A binder at this site has to reconcile several kinds of chemistry: glycine-rich loops that offer mostly backbone, an acidic loop, a helix carrying both arginines and nonpolar side chains, and a largely hydrophobic C-terminal tail. The target was a PglD N-terminal domain-containing protein from Actinomycetes, and the starting design was a 65-residue minibinder. All structures were predicted, and binding outcomes were computed from them rather than measured.

Target sequence: MDALVIVGAGGHGRELLEVVEAVNEVEPTYDILGVLDDGEPDLDLLATYGVRHLGPVSLLADLDARYVLGIGSPYARRAIDRAATGWGRVPVTLVHPAAMVGRRVTLGPGSVVCGFASITSNVLTGRHAHVNVAATVGHDCRLGDYTTLAPGARISGAATIGDGATVGSGAVVRQGLTVGAGAVVGAGAVVIRELPAEVVAVGVPAHHRPPVPQLGWY

Starting binder sequence: SKVSKKDYYYDFDDYDYSAEVYYDENGRVIMQIEYDGYDDAKYIIIYTWDDNGELAEEKAKISYR

This is the structural model for those sequences.
Amino acid sequence: MDALVIVGAGGHGRELLEVVEAVNEVEPTYDILGVLDDGEPDLDLLATYGVRHLGPVSLLADLDARYVLGIGSPYARRAIDRAATGWGRVPVTLVHPAAMVGRRVTLGPGSVVCGFASITSNVLTGRHAHVNVAATVGHDCRLGDYTTLAPGARISGAATIGDGATVGSGAVVRQGLTVGAGAVVGAGAVVIRELPAEVVAVGVPAHHRPPVPQLGWY
Amino acid sequence: SKVSKKDYYYDFDDYDYSAEVYYDENGRVIMQIEYDGYDDAKYIIIYTWDDNGELAEEKAKISYR
Repeated sequence: MDALVIVGAGGHGRELLEVVEAVNEVEPTYDILGVLDDGEPDLDLLATYGVRHLGPVSLLADLDARYVLGIGSPYARRAIDRAATGWGRVPVTLVHPAAMVGRRVTLGPGSVVCGFASITSNVLTGRHAHVNVAATVGHDCRLGDYTTLAPGARISGAATIGDGATVGSGAVVRQGLTVGAGAVVGAGAVVIRELPAEVVAVGVPAHHRPPVPQLGWY
Repeated sequence: SKVSKKDYYYDFDDYDYSAEVYYDENGRVIMQIEYDGYDDAKYIIIYTWDDNGELAEEKAKISYR
């Protein structure tokens, strides 16, 4: 079995623990050493998952284990992934057994596909792309590095989701559109026009607010 | 060298998100502090730029409750 650490002791980290448990139930694959977090996580709660807080994230440099990032922030995911890569650590790509992933889908290293997510055909994702519970990705989509599709997000065919972009819970992106790098689509929003980099877009139809602050995606 | 700061706040109907972003005098981000109400999380990312203006390092600390 592969030794594995979860980075991030919060809700998303615990969701990844659930995915790992589901994978191991089908076939024992991963030996979870514990979770890494720079704060003071709820130890009693972690114990209900049978895991311990091993220490700060920097401990990954000293662990002979692979990693997965239970981190909501694309900026934090990128920074930690780059540090881990510099330490010679290798991520896992994690797919829930109840996800539907087409045979012509390429998932970048460290990507996570949660239960009931559907990724259809001729889709590429970058590193550490997170496709959450029941999110859908249509044919010919491109997801950049460190992208996040929140639960129930609907990406129609031939769309491009730029590096570090987040598509909120239940949001829809119409066919053929580009959501720019670092953009955030609010929950339930319906995107019917191209979105520039690093904008926040909300509503039905979605509108972004100018001037758009640069949050540091590069 | 002067440091400037810009604050961001977003209401996403089911959670609040805010960020404090610090820039050097050249307009490059040097620190970002994110407060994510959905995961009850705080992220601190520090960016170091080299003499050629290229990003040399990103350091993040993450804390969840």

Each variant was made from the best design so far, initially the starting design.

## K61R

In simulations of the complex, the K61R variant bound far less favorably than the starting design. Binder K61, on strand 5, had rested against target D38. Arginine kept the positive charge, but the variant could not be placed reliably on the target, so contacts offered no explanation.

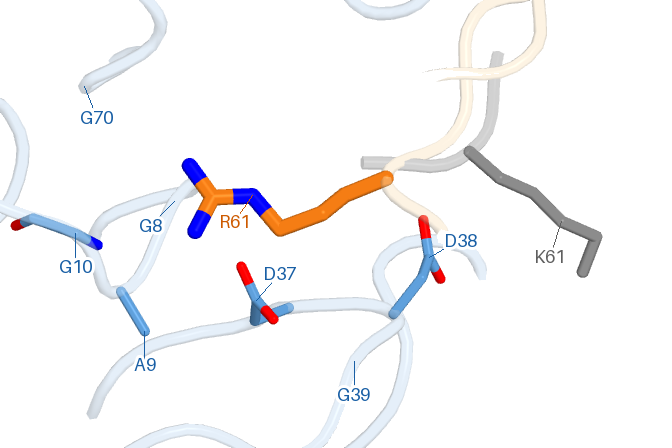
K61R overlaid on the earlier pose, with the old side chain in gray, the new one in orange and target residues, including D37, D38 and G39, in blue. In every panel, a dashed line is a polar contact in that particular model; some don't hold up in repeat predictions, and the text doesn't count them.

## I62H

When I62H was introduced, predicted binding was greatly weakened. Binder I62, on strand 5, had nestled among target V7, V57, I71 and I80. Histidine preserved the backbone hydrogen bonds to target D38 and added a bond to D37, but of the nonpolar partners it kept only I71. The new polar contact apparently could not replace the hydrophobic packing.

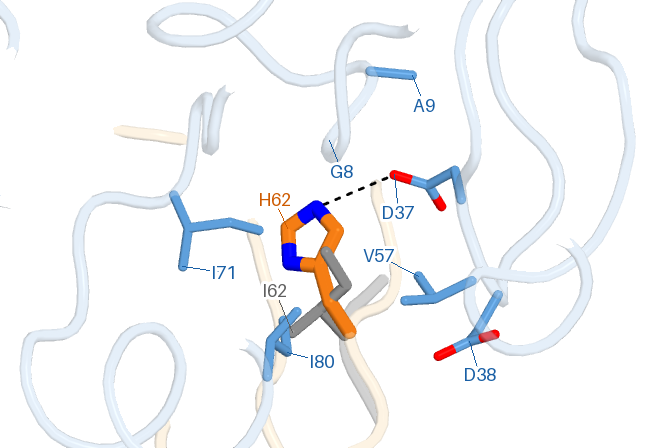
I62H among target D37, D38, V57, I71 and I80.

## V21P+I62V

The V21P+I62V variant was predicted to be a much looser binder than the starting design. Binder V21, on strand 2, had touched target L215, while I62 had occupied the nonpolar cluster. No dependable pose emerged. Proline can disrupt a strand and valine shortens the reach of position 62, but their effects were not separated.

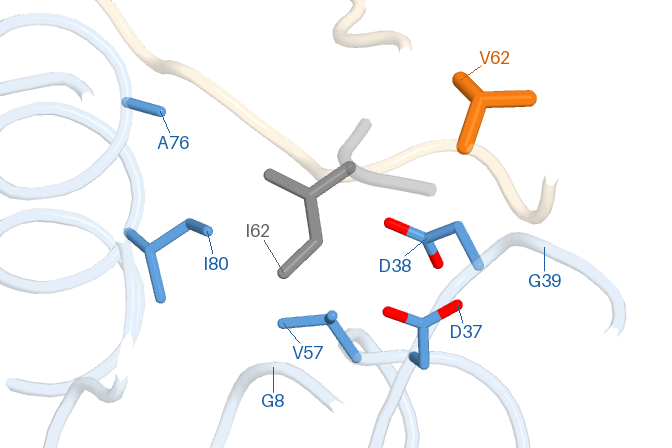
I62V overlaid on the earlier pose, near target D38, V57, A76 and I80.

## S4T+S63R

With S4T+S63R, computed binding went down sharply. Binder position 4, on strand 1, had no lasting target contact in either form. On strand 5, S63 had grazed the target's acidic loop, and arginine lay more firmly against its D38 and G39. Elsewhere, binder V29 lost target Y218 and binder I62 lost target V7. Neither edit could be blamed individually.

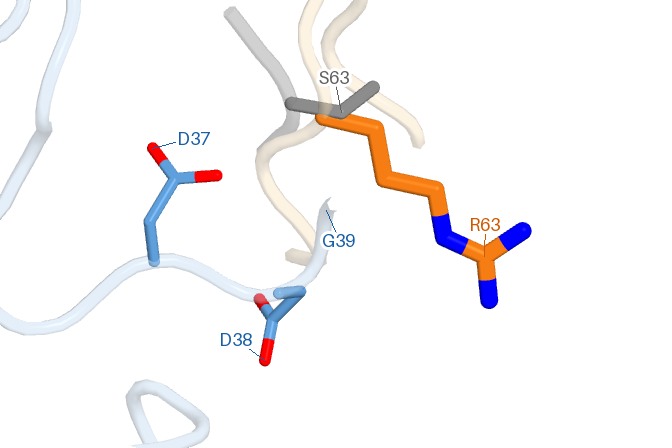
S63R beside target D37, D38 and G39.

## I45N

In the modelled complex, the I45N variant bound less favorably than the starting design. Both side chains at this strand 4 position contacted target Y75, and binder D39 even gained hydrogen bonds to the target backbone. A polar amide was probably a poorer partner for the tyrosine ring than isoleucine had been.

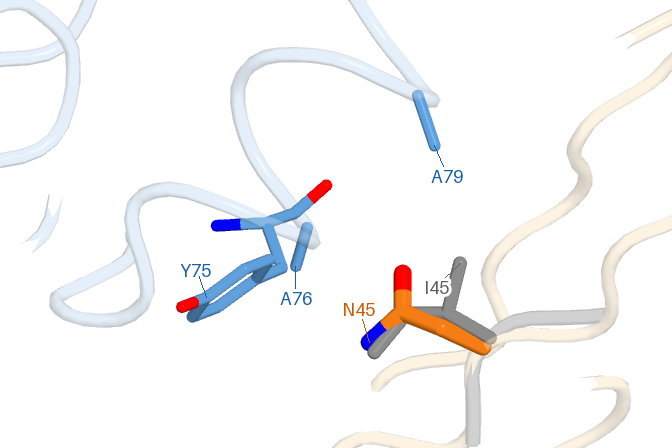
I45N beside target Y75, A76 and A79.

## V21N

Introducing V21N weakened predicted binding severely, so the starting design remained the best so far. Valine had given strand 2 a nonpolar contact with target L215, whereas the variant had no trustworthy pose. Asparagine, like the earlier proline, suits strands less well than valine, which may have contributed.

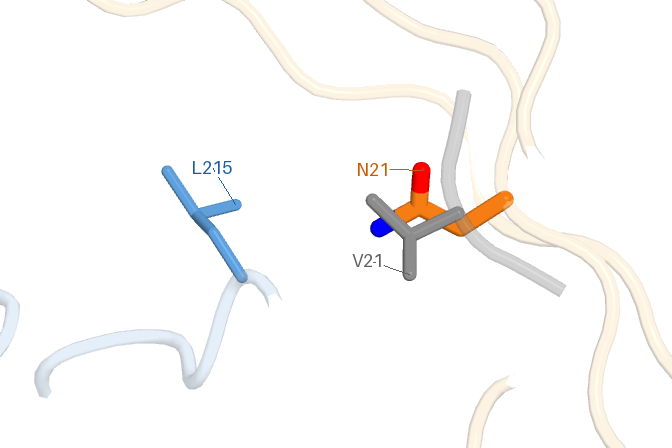
V21N overlaid on the earlier pose, next to target L215.

## D13N+Y64S

D13N+Y64S gave a binder predicted to be tighter than the starting design, and both edits were carried forward. In a binder loop, D13 had made no stable contact, and N13 only brushed target A187. On strand 5, Y64 had lain against target G8 and G10. Serine instead touched target A9 and hydrogen-bonded to the G10 backbone and to D37. Binder F12 also gained a backbone hydrogen bond with target A187 and contact with V202. A small hydroxyl side chain plausibly suited the glycine-rich loop, although neither edit was tested alone.

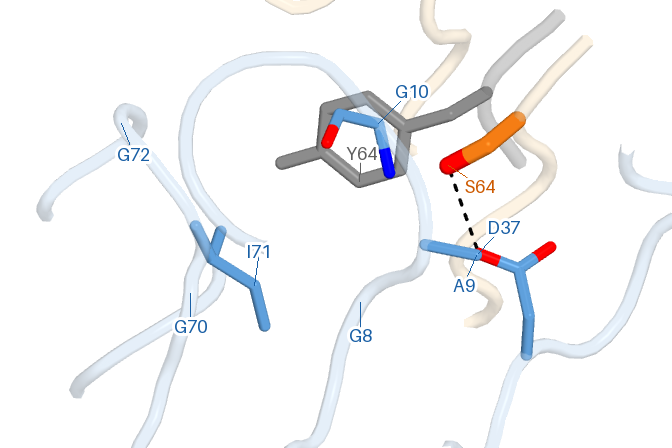
Y64S beside target G8, A9, G10 and D37.

## E34D

With E34D, predicted binding went down. This strand 3 residue hydrogen-bonded to target S73 both before and after losing a methylene group. Elsewhere, binder D11 lost its salt bridge with target R209, binder F12 lost target V184, and binder Y10 changed partners. Keeping the bond with a shorter side chain may have shifted the binder.

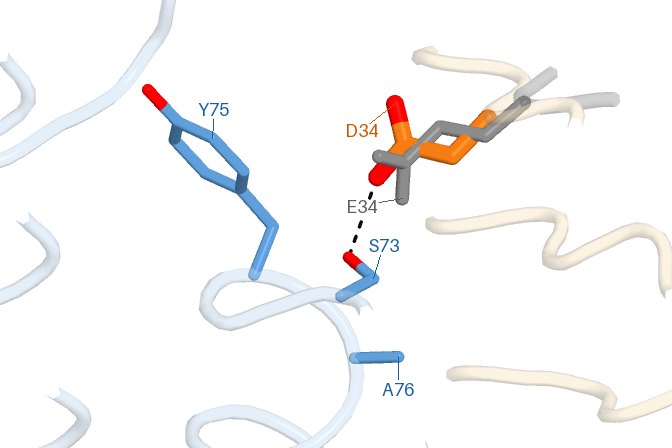
E34D near target S73, Y75 and A76.

## F12W

In simulations, the F12W variant bound about as favorably as the best design so far, and it was not kept. Both rings at this loop position covered target V184, G186, V200 and V202, and the backbone bond to A187 persisted. Phenylalanine seemed already large enough for this patch.

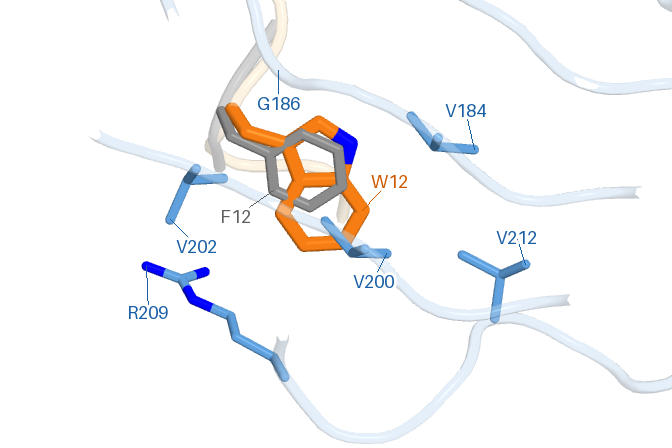
F12W against target V184, G186, V200 and V202.

## Y23F

When Y23F was introduced, modelled binding was essentially unchanged, and tyrosine was retained. Binder Y23, on strand 2, had originally hydrogen-bonded to the backbone of target Q214 but by now only skimmed it. Phenylalanine made no persistent contact, suggesting that the hydroxyl contributed little.

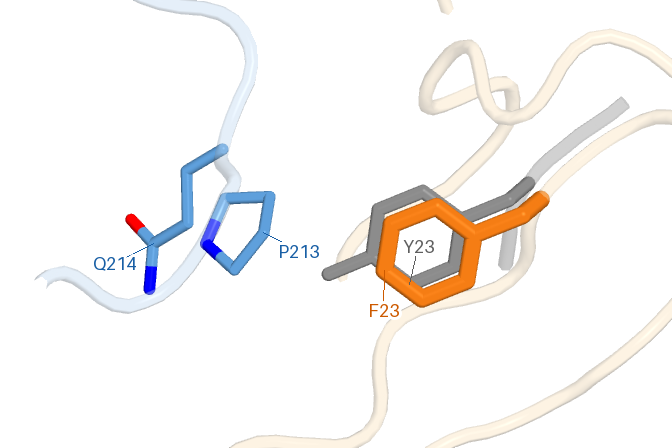
Y23F near target P213 and Q214.

## D14G+Y47F

D14G+Y47F produced a binder predicted to be looser than the best design so far. Binder loop residue D14 had hydrogen-bonded to target S169 and leaned on A187, while glycine hardly reached A187. On strand 4, Y47 had contacted target L215, whereas phenylalanine only grazed R78. The binder's D11 salt bridge and F12 backbone bond also disappeared. A more flexible loop might explain this, but either edit could have been responsible.

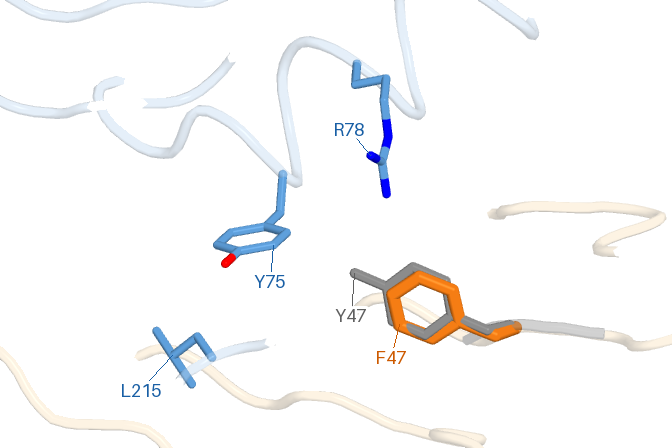
Y47F near target Y75, R78 and L215.

## S64H

Computed binding fell with S64H. Histidine kept the hydrogen bonds to target D37 and spread across G8, A9 and G10, but lacked serine's bond to the G10 backbone. Binder D11 also lost its salt bridge. Like the original tyrosine, the ring may have been too bulky to sit well here.

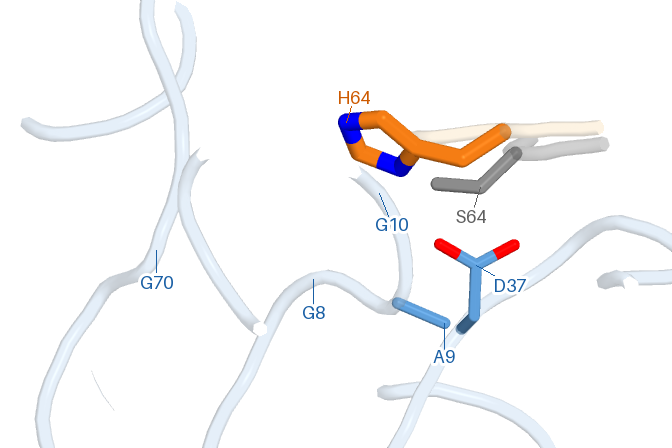
S64H beside target G8, A9, G10 and D37.

## Y8D

In the modelled complex, the Y8D variant bound about as well as the best design so far, and it was not adopted. Binder Y8, on strand 1, had rested on target V212 and P213. Aspartate formed a salt bridge with target R209 instead. Together with small packing changes elsewhere, the exchange appeared to break even.

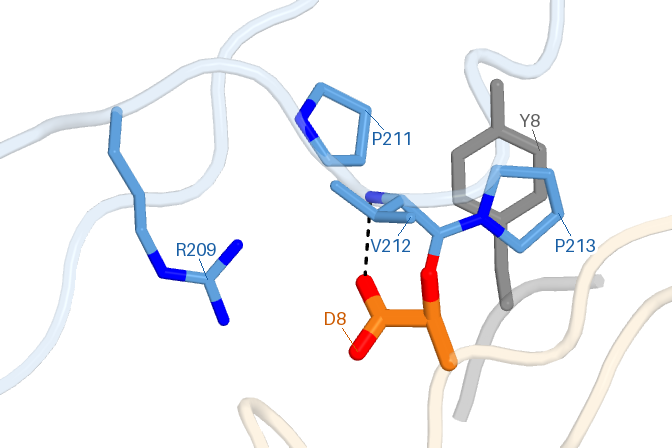
Y8D near target R209, V212 and P213.

## Y47L

Introducing Y47L weakened predicted binding. This strand 4 position switched partners on the target's tail, from L215 to Y218, and binder E58 lost its packing against target R82. Both replacements tried for Y47 gave up L215, hinting that tyrosine's full reach was useful.

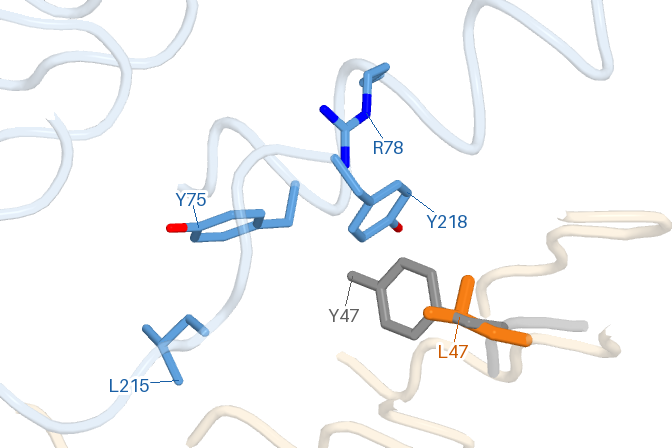
Y47L near target Y75, R78, L215 and Y218.

## S64D

The S64D variant was expected to be a far looser binder than the best design so far. Serine's side-chain hydrogen bonds to target G10 and D37 vanished, although the binder backbone still bonded to D37. The new carboxylate sat close to that same acidic residue, so charge repulsion probably compounded the loss.

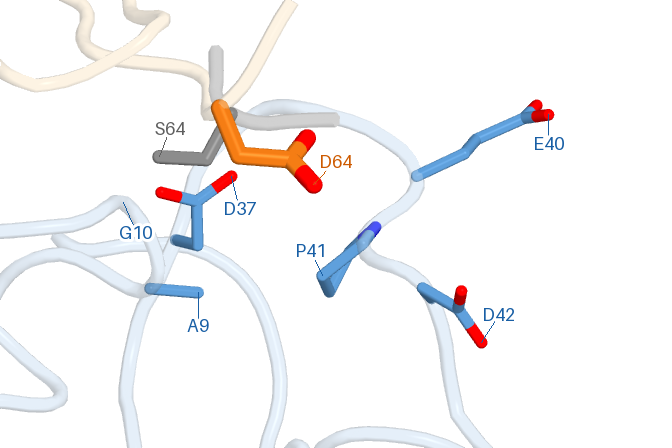
S64D near target G10, D37, E40, P41 and D42.

## Q32M

With Q32M, predicted binding went up, and the edit was kept. Binder Q32, on strand 3, had contacted only target Y75. Methionine retained that contact and also reached target P213 and L215, so its flexible, nonpolar side chain seemed to bridge the helix and the tail. Binder Y38 and I45 also gained contacts with target H12 and A76, respectively.

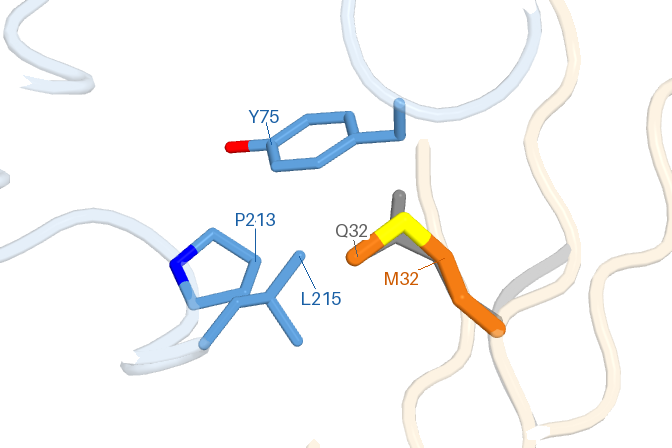
Q32M among target Y75, P213 and L215.

## The final design and what the predictions favored

The best design overall was D13N+Q32M+Y64S, predicted to bind far better than the starting design.

Final binder sequence: SKVSKKDYYYDFNDYDYSAEVYYDENGRVIMMIEYDGYDDAKYIIIYTWDDNGELAEEKAKISSR

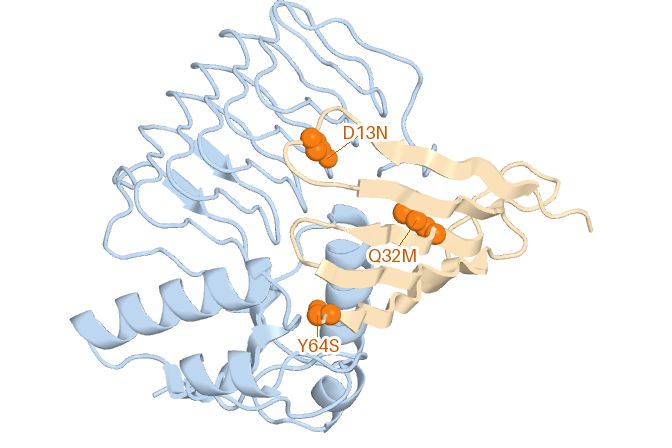
The whole final complex, with the target in pale blue, the binder in pale orange and the side chains changed by D13N+Q32M+Y64S as orange spheres.

At the target's glycine-rich and acidic loops, the predictions favored a closely fitted binder strand 5. That meant lysine at 61, isoleucine at 62 to meet target V57, I71 and I80, backbone hydrogen bonds to target D38 and G39, and a small, neutral hydrogen-bonding serine at 64.

Along the target's helix and tail, they favored nonpolar side chains at binder positions 21, 32 and 45, tyrosine at 47, and glutamate over aspartate at 34. Binder Y43 packed against target I71, S73 and A76, and binder E58 paired with target R78 and R82, though neither was varied. Either aromatic tried at binder position 12 suited the target's valine-rich patch, and positions 8 and 23 tolerated their edits.

The predictions disfavored polar replacements at binder positions 21, 45 and 62, arginine at 61, leucine at 47, and a ring or especially a negative charge at 64, beside target D37.